User: The target is a RING-CH-type domain-containing protein from Candidatus Rokubacteria bacterium: MDAELIRAKIRHKLRTGDLPDRHLLVLAIGPGTGKRCNACDREIYPSDVQCQCDLAVGGGVWFHKTCFALWKRVLRG

The starting binder is a nanobody: QVQLQESGGGLVQPGGSLRLSCSASGSISRIFVMGWYRQALGKQRELVANIYSFSPNYYIDSVKGRFTISRDNAKNMVYLQMNSLKPEDTAVYFCNADVNTDPETNDFDEYWGQGTQVTVSS

The two are predicted to dock like this:
């Protein structure tokens, strides 16, 4: 998926509250386990690196590594 | 800052072997994942292998049984042993690492080496 499309999805989700708008703690990094990425909404395959992040309330957030990087950039800017 | 430095590339005959090395240096608290990617001329960079702390290593199908990724955590080194090399393995090989540089968080950034050329031809 195009990085510009993913950034647009992230901005939308930040606006609607569907993604956190503050720094998260990374709980685990490993191969994809089939979780849906909260940024791009696509499955995280074993060939991808999966980031599992902590939420204070309401469960975890899963990202492709590359989507995690894009989410951080959107928050900075 | 974090720097990754690859070595061990070169020219080799089909069926030959090479061992790539990558050292990570700089302000490193922890390295979450290290891996190797490759980019053949005119193609997109692709994953070759990743090594994880608490999960099995991942290899793409085309290298399974021929390539072995390994890691020396004490030295912040990752290796790729490449056996039974084929012309299709010709590419620039890049070291990749996900590195935490701040011990007060578990955040990470991605770092890349500059690449090392592997050429497999008769």

Where do they meet?

Reply: The nanobody's binding loops, CDR1 to CDR3, cover target strand residues including Val26, Ile29 and Pro31, a loop at Pro46 and Ser47, and helical residues Lys65, Phe68 and Lys72. Numbering is sequential along each chain, not an antibody scheme. All structures and binding effects here are computed, not measured. Each mutant is compared with the reference, the best design so far.

User: Binder Tyr58 in CDR2 touches target Pro46 and Ser47, and Asp98 in CDR3 forms a salt bridge with target Lys65. Briefly: Tyr58Phe with Asp98Leu, and binding?

Reply: The pair improves predicted binding and becomes the reference. Phe58 keeps the loop contacts, Leu98 lies against target Ile29 and Lys65, and binder framework Tyr37 gains a hydrogen bond to that lysine. Nonpolar contact may outweigh the lost salt bridge, though this mutant isolates neither substitution.

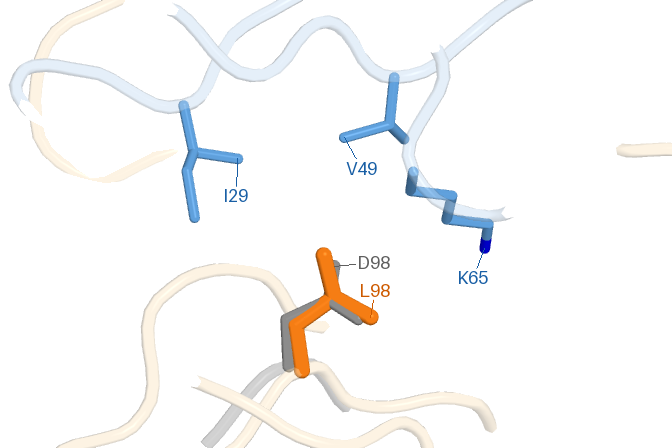
Asp98Leu, with the old side chain gray, the new one orange, and target Ile29, Val49 and Lys65 blue. Throughout, dashed lines are the polar contacts of just the one model drawn; the description keeps to bonds found in a majority of the models.

User: Binder Arg30 in CDR1 and Phe54 in CDR2 make no steady target contact. How does Arg30Ser with Phe54Leu look?

Reply: Promising: modelled binding improves, and both carry forward. Neither new residue holds the target, so any effect seems indirect. Binder Thr105 gains a backbone-to-backbone hydrogen bond with target Val26, while binder Val33 eases off target Ile29.

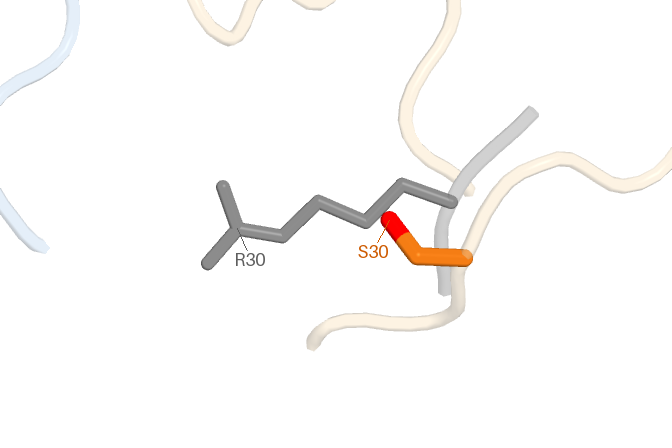
Arg30Ser, with no target residue close enough to draw.

User: Binder Leu98 now rests against target Lys65. Is Leu98Gln good news or bad?

Reply: Bad news: predicted binding suffers, so leucine stays. Gln98 still touches the lysine, but binder Asn96 loses its hydrogen bond to it and binder Glu110 its close packing. A polar side chain here may unsettle the lysine's other partners.

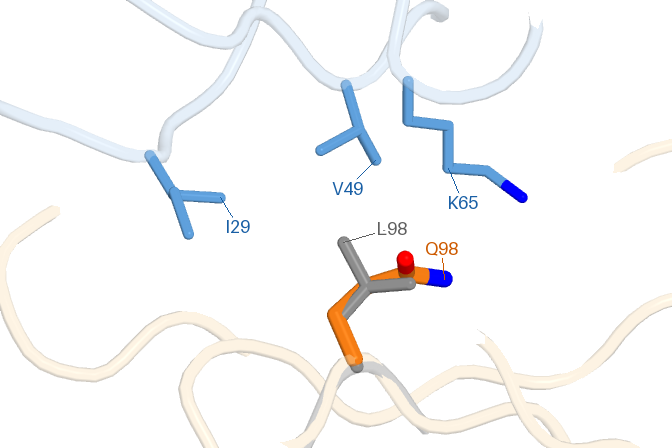
Leu98Gln beside target Ile29, Val49 and Lys65.

User: Binder Phe58 meets target Pro46 and Ser47. Up, down, or flat: binding after Phe58Tyr?

Reply: About flat in the predictions, and the reference keeps Phe58. Tyrosine makes the same contacts, suggesting that the hydroxyl matters little.

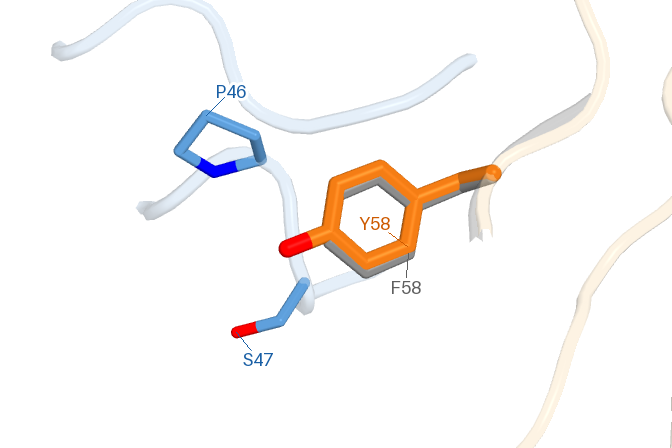
Phe58Tyr beside target Pro46 and Ser47.

User: With binder Phe58 on that loop and Leu98 against target Lys65, what does Phe58Tyr plus Leu98Asp do to binding?

Reply: It greatly impairs computed binding. Tyr58 keeps its contacts and Asp98 restores the salt bridge, but target Lys65 loses its hydrogen bond with binder Tyr37 and its packing with binder Glu110. Since Phe58Tyr alone is neutral, aspartate is the likely cause. Stripping water from another acid near this lysine may cost more than the bridge repays.

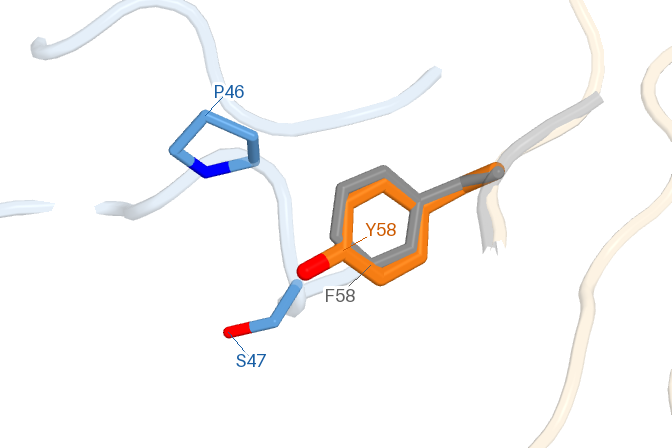
Phe58Tyr in the double mutant, with target Pro46 and Ser47.

User: Binder Phe32 in CDR1 touches target Ile29, and Tyr52 in CDR2 covers target Gly30, Pro31 and Val49. How does Phe32Ile with Tyr52Asn look?

Reply: Poor; predicted binding deteriorates sharply. No reliable bound arrangement emerges, so the new contacts are unknown. Losing either ring could be responsible.

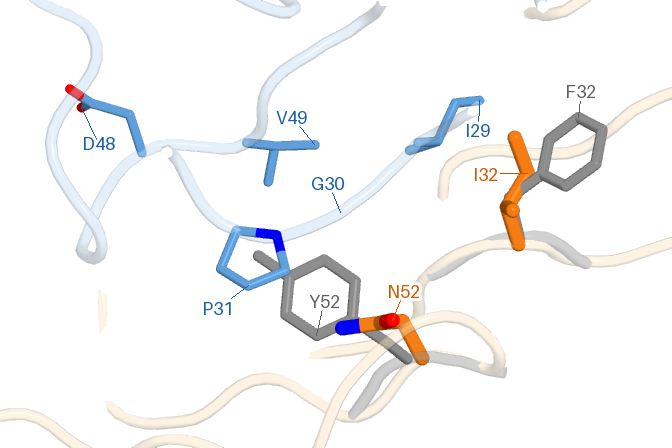
Tyr52Asn and Phe32Ile laid onto the reference pose, with target Ile29, Gly30, Pro31 and Val49.

User: Is Tyr52Asn alone, replacing the ring over target Gly30, Pro31 and Val49, good news or bad?

Reply: Very bad news for expected binding, again without a dependable pose. This substitution suffices for a large loss, probably because small, polar asparagine cannot cover the strand as a broad ring does.

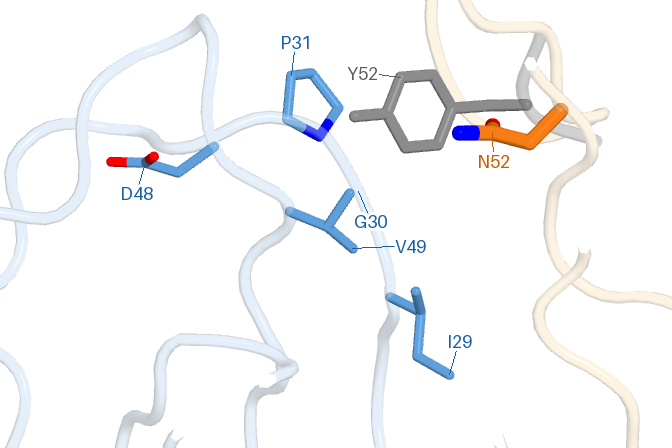
Tyr52Asn laid onto the reference pose, with target Gly30, Pro31 and Val49.

User: Binder Phe108 in CDR3 nestles among target Ile29, Cys51 and Phe68, and its backbone hydrogen-bonds to target Lys72. Up, down, or flat after Phe108Ala?

Reply: Far down, by prediction. Ala108 keeps only the backbone bond. Binder Val33 and Leu98 gain contact with target Ile29, but binder Thr105 loses its bond to target Val26, and binder Asn106 its packing there. The ring likely fills a hydrophobic patch and steadies CDR3.

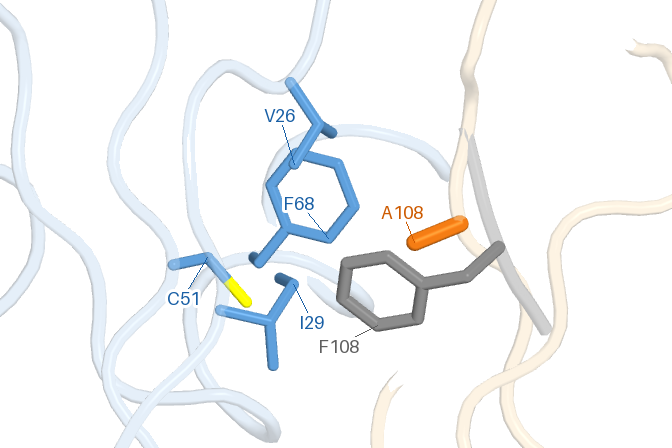
Phe108Ala among target Val26, Ile29, Cys51 and Phe68.

User: Binder Phe32 touches target Ile29, and Thr105 in CDR3 pairs backbones with target Val26. Briefly: Phe32Leu with Thr105Tyr?

Reply: It severely impairs modelled binding. Leu32 still reaches Ile29, but Tyr105 loses the backbone bond and only grazes target His23, while binder Phe108 gains contact with Val26. The broken pairing is a plausible cause, though neither substitution is isolated.

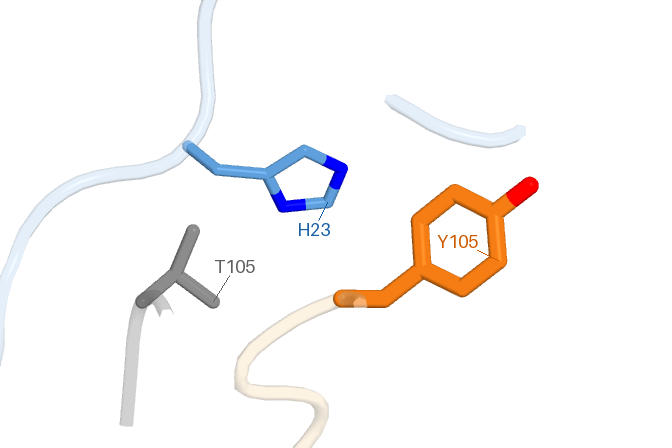
Thr105Tyr near target His23, with the old binder laid onto the new pose.

User: Binder Glu110 in CDR3 lies against target Lys65 and forms a salt bridge with it. How does Glu110Trp look?

Reply: Poor; computed binding falls steeply, and the nanobody cannot be placed with confidence. Tryptophan removes the complementary charge and may crowd the lysine.

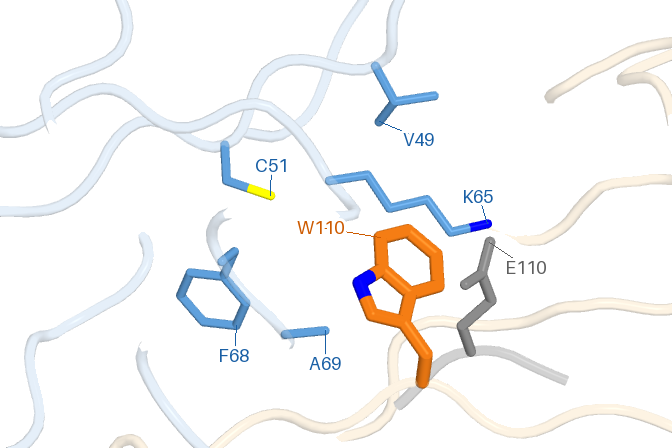
Glu110Trp with target Val49, Cys51, Lys65, Phe68 and Ala69.

User: Binder Val33 in CDR1 only brushes target Ile29 and Val49. Is Val33Phe good news or bad?

Reply: Bad news: predicted binding suffers greatly. Phe33 reaches target Val49 and Lys65, and binder Asp109 gains a salt bridge to target Arg76. However, binder Leu47, Phe58 and Thr105 lose their respective contacts with target Ser47, Pro46 and Val26. The added bulk may shift the whole interface.

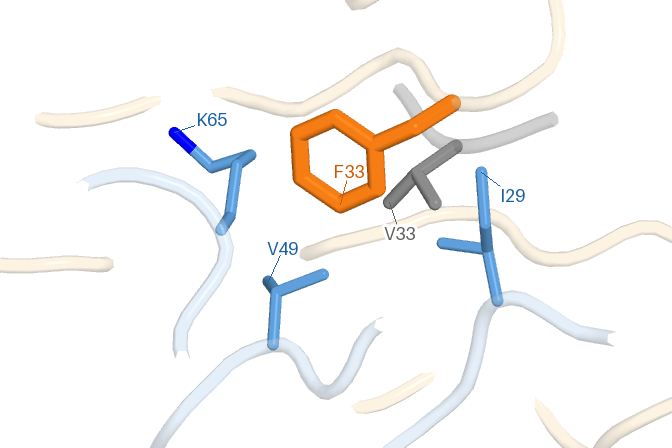
Val33Phe beside target Ile29, Val49 and Lys65.

User: Binder Leu54 and Asn57 in CDR2 have no lasting target contact. Up, down, or flat after Leu54Arg with Asn57Pro?

Reply: Essentially flat in the model, so the reference stands. Neither replacement engages the target, which probably explains the tolerance.

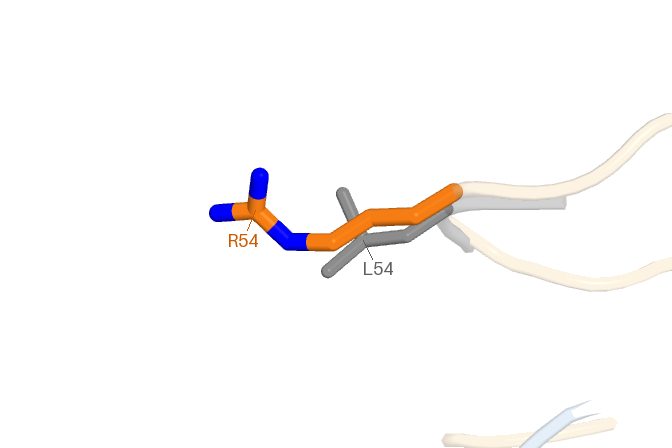
Leu54Arg, with no target residue near enough to show.

User: Binder Asp107 in CDR3 touches target Lys72 and forms a salt bridge with it. Briefly: Asp107Trp and binding?

Reply: It improves predicted binding and joins the reference. Trp107 lies against target Phe68, Trp71 and Lys72 and hydrogen-bonds to the backbone of target Leu24. Binder Thr105 also gains contact with target Leu25. The indole seems to suit this spot by covering aromatic surface while donating a hydrogen bond.

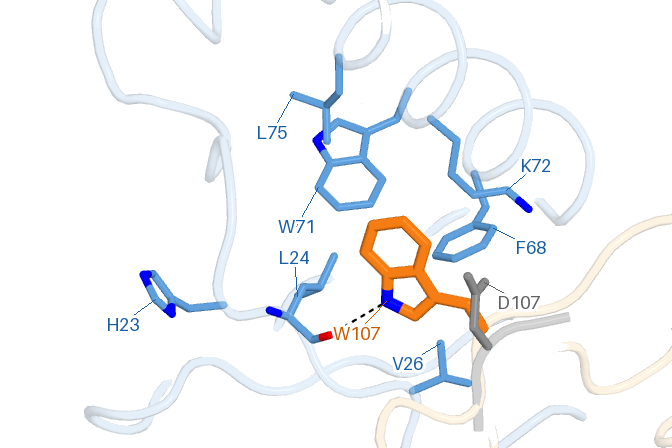
Asp107Trp with target Leu24, Phe68, Trp71 and Lys72.

User: Binder Tyr52 covers target Gly30, Pro31 and Val49, and Phe58 meets target Pro46 and Ser47. How does Tyr52Trp with Phe58Ser look?

Reply: Poor; expected binding deteriorates markedly. Trp52 keeps the same partners, but Ser58 leaves the loop and merely skims target Pro31, and binder Thr105 slips off target Leu25. Losing the ring at 58 may be the cause, though tryptophan's bulk could contribute.

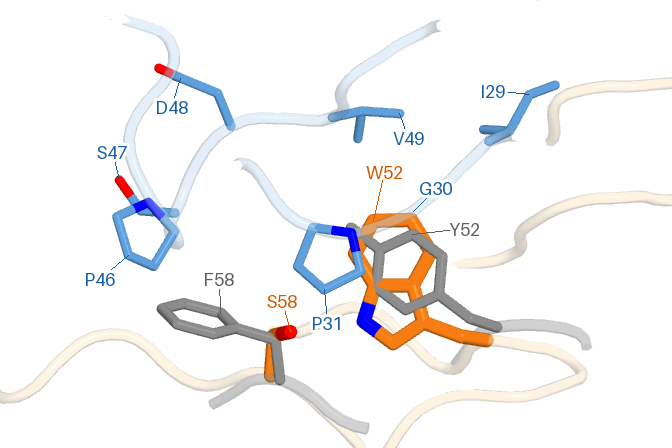
Tyr52Trp and Phe58Ser with target Gly30, Pro31, Pro46, Ser47 and Val49.

User: Binder Asn50 in CDR2 grazes target Val49, while Trp107 spans target Leu24, Phe68, Trp71 and Lys72. Is Asn50Tyr with Trp107Val good news or bad?

Reply: Bad news: computed binding is far weaker, with no trustworthy pose. Valine lacks the indole's reach and hydrogen-bond donor, and Tyr50 may crowd the interface, but their effects cannot be separated.

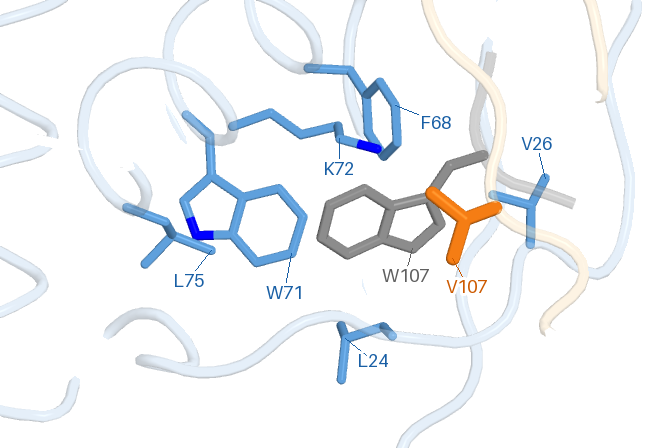
Trp107Val with target Leu24, Phe68, Trp71 and Lys72.

User: Binder Asn106 in CDR3 hydrogen-bonds to the backbone of target Val26, and Phe108 contacts target Ile29, Cys51, Lys65, Phe68 and Lys72. Up, down, or flat after Asn106His with Phe108Gln?

Reply: Steeply down, as modelled. His106 moves to target His23 and Leu25, and Gln108 retains only Phe68 and a hydrogen bond to Lys72. Binder Thr105 and Trp107 also lose their bonds to the target backbone. This fits a need for hydrophobic bulk at 108, although His106 may share the blame.

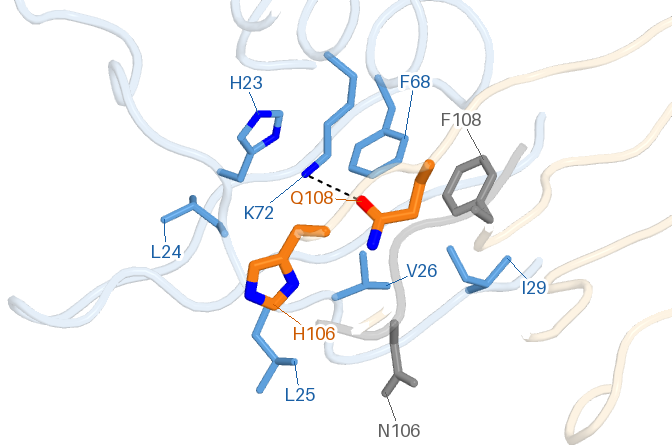
Phe108Gln and Asn106His with target His23, Leu25, Val26, Ile29, Phe68 and Lys72.

User: Binder Tyr52 sits over target Gly30, Pro31 and Val49, and Asn96 in CDR3 hydrogen-bonds to target Lys65. Briefly: Tyr52Gln with Asn96Trp?

Reply: It strongly impairs predicted binding and leaves the pose uncertain. Losing the ring echoes Tyr52Asn, but Trp96 could also disturb the lysine's surroundings.

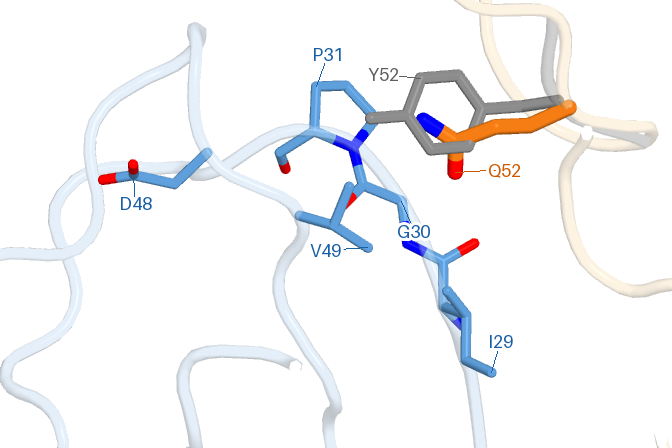
Tyr52Gln laid onto the reference pose, with target Gly30, Pro31 and Val49.

User: Which design is best overall, and what does this target want?

Reply: The best carries Arg30Ser, Phe54Leu, Tyr58Phe, Asp98Leu and Asp107Trp: QVQLQESGGGLVQPGGSLRLSCSASGSISSIFVMGWYRQALGKQRELVANIYSLSPNFYIDSVKGRFTISRDNAKNMVYLQMNSLKPEDTAVYFCNALVNTDPETNWFDEYWGQGTQVTVSS

Its predicted binding is far better than the starting design's, with a confidently modelled interface.

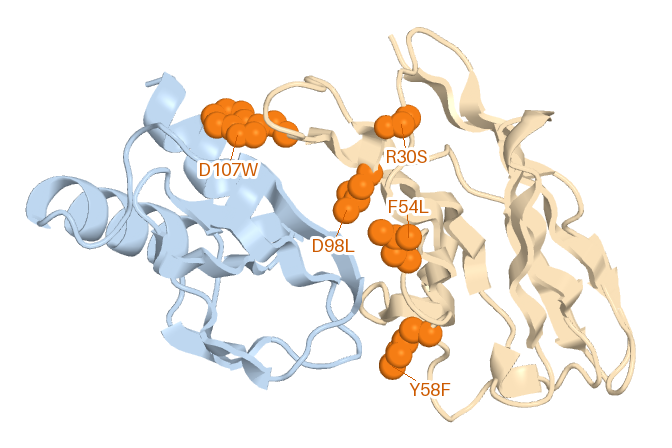
The final complex, with the target pale blue, the binder pale orange and the changed side chains as orange spheres.

The predictions favor aromatic side chains at the binder's main contacts: Tyr52 over target Gly30, Pro31 and Val49, Phe108 among target Ile29, Cys51 and Phe68, and Trp107 against target Phe68, Trp71 and Lys72. Either phenylalanine or tyrosine serves at binder position 58.

Around target Lys65, they favor nonpolar Leu98 alongside the binder's polar Tyr37 and Asn96 and acidic Glu110. The best design also keeps binder Phe32 on target Ile29, binder Asp109 paired with target Lys72, and binder Thr105 and Asn106 bonded to the backbone of target Val26.

They argue against small or polar replacements for the rings at binder positions 52 and 108, bulky rings at 33 and 110, and an acid or amide at 98. Salt bridges deserve individual judgment: the best design keeps those at 109 and 110, while hydrophobic side chains are predicted to do better at 98 and 107.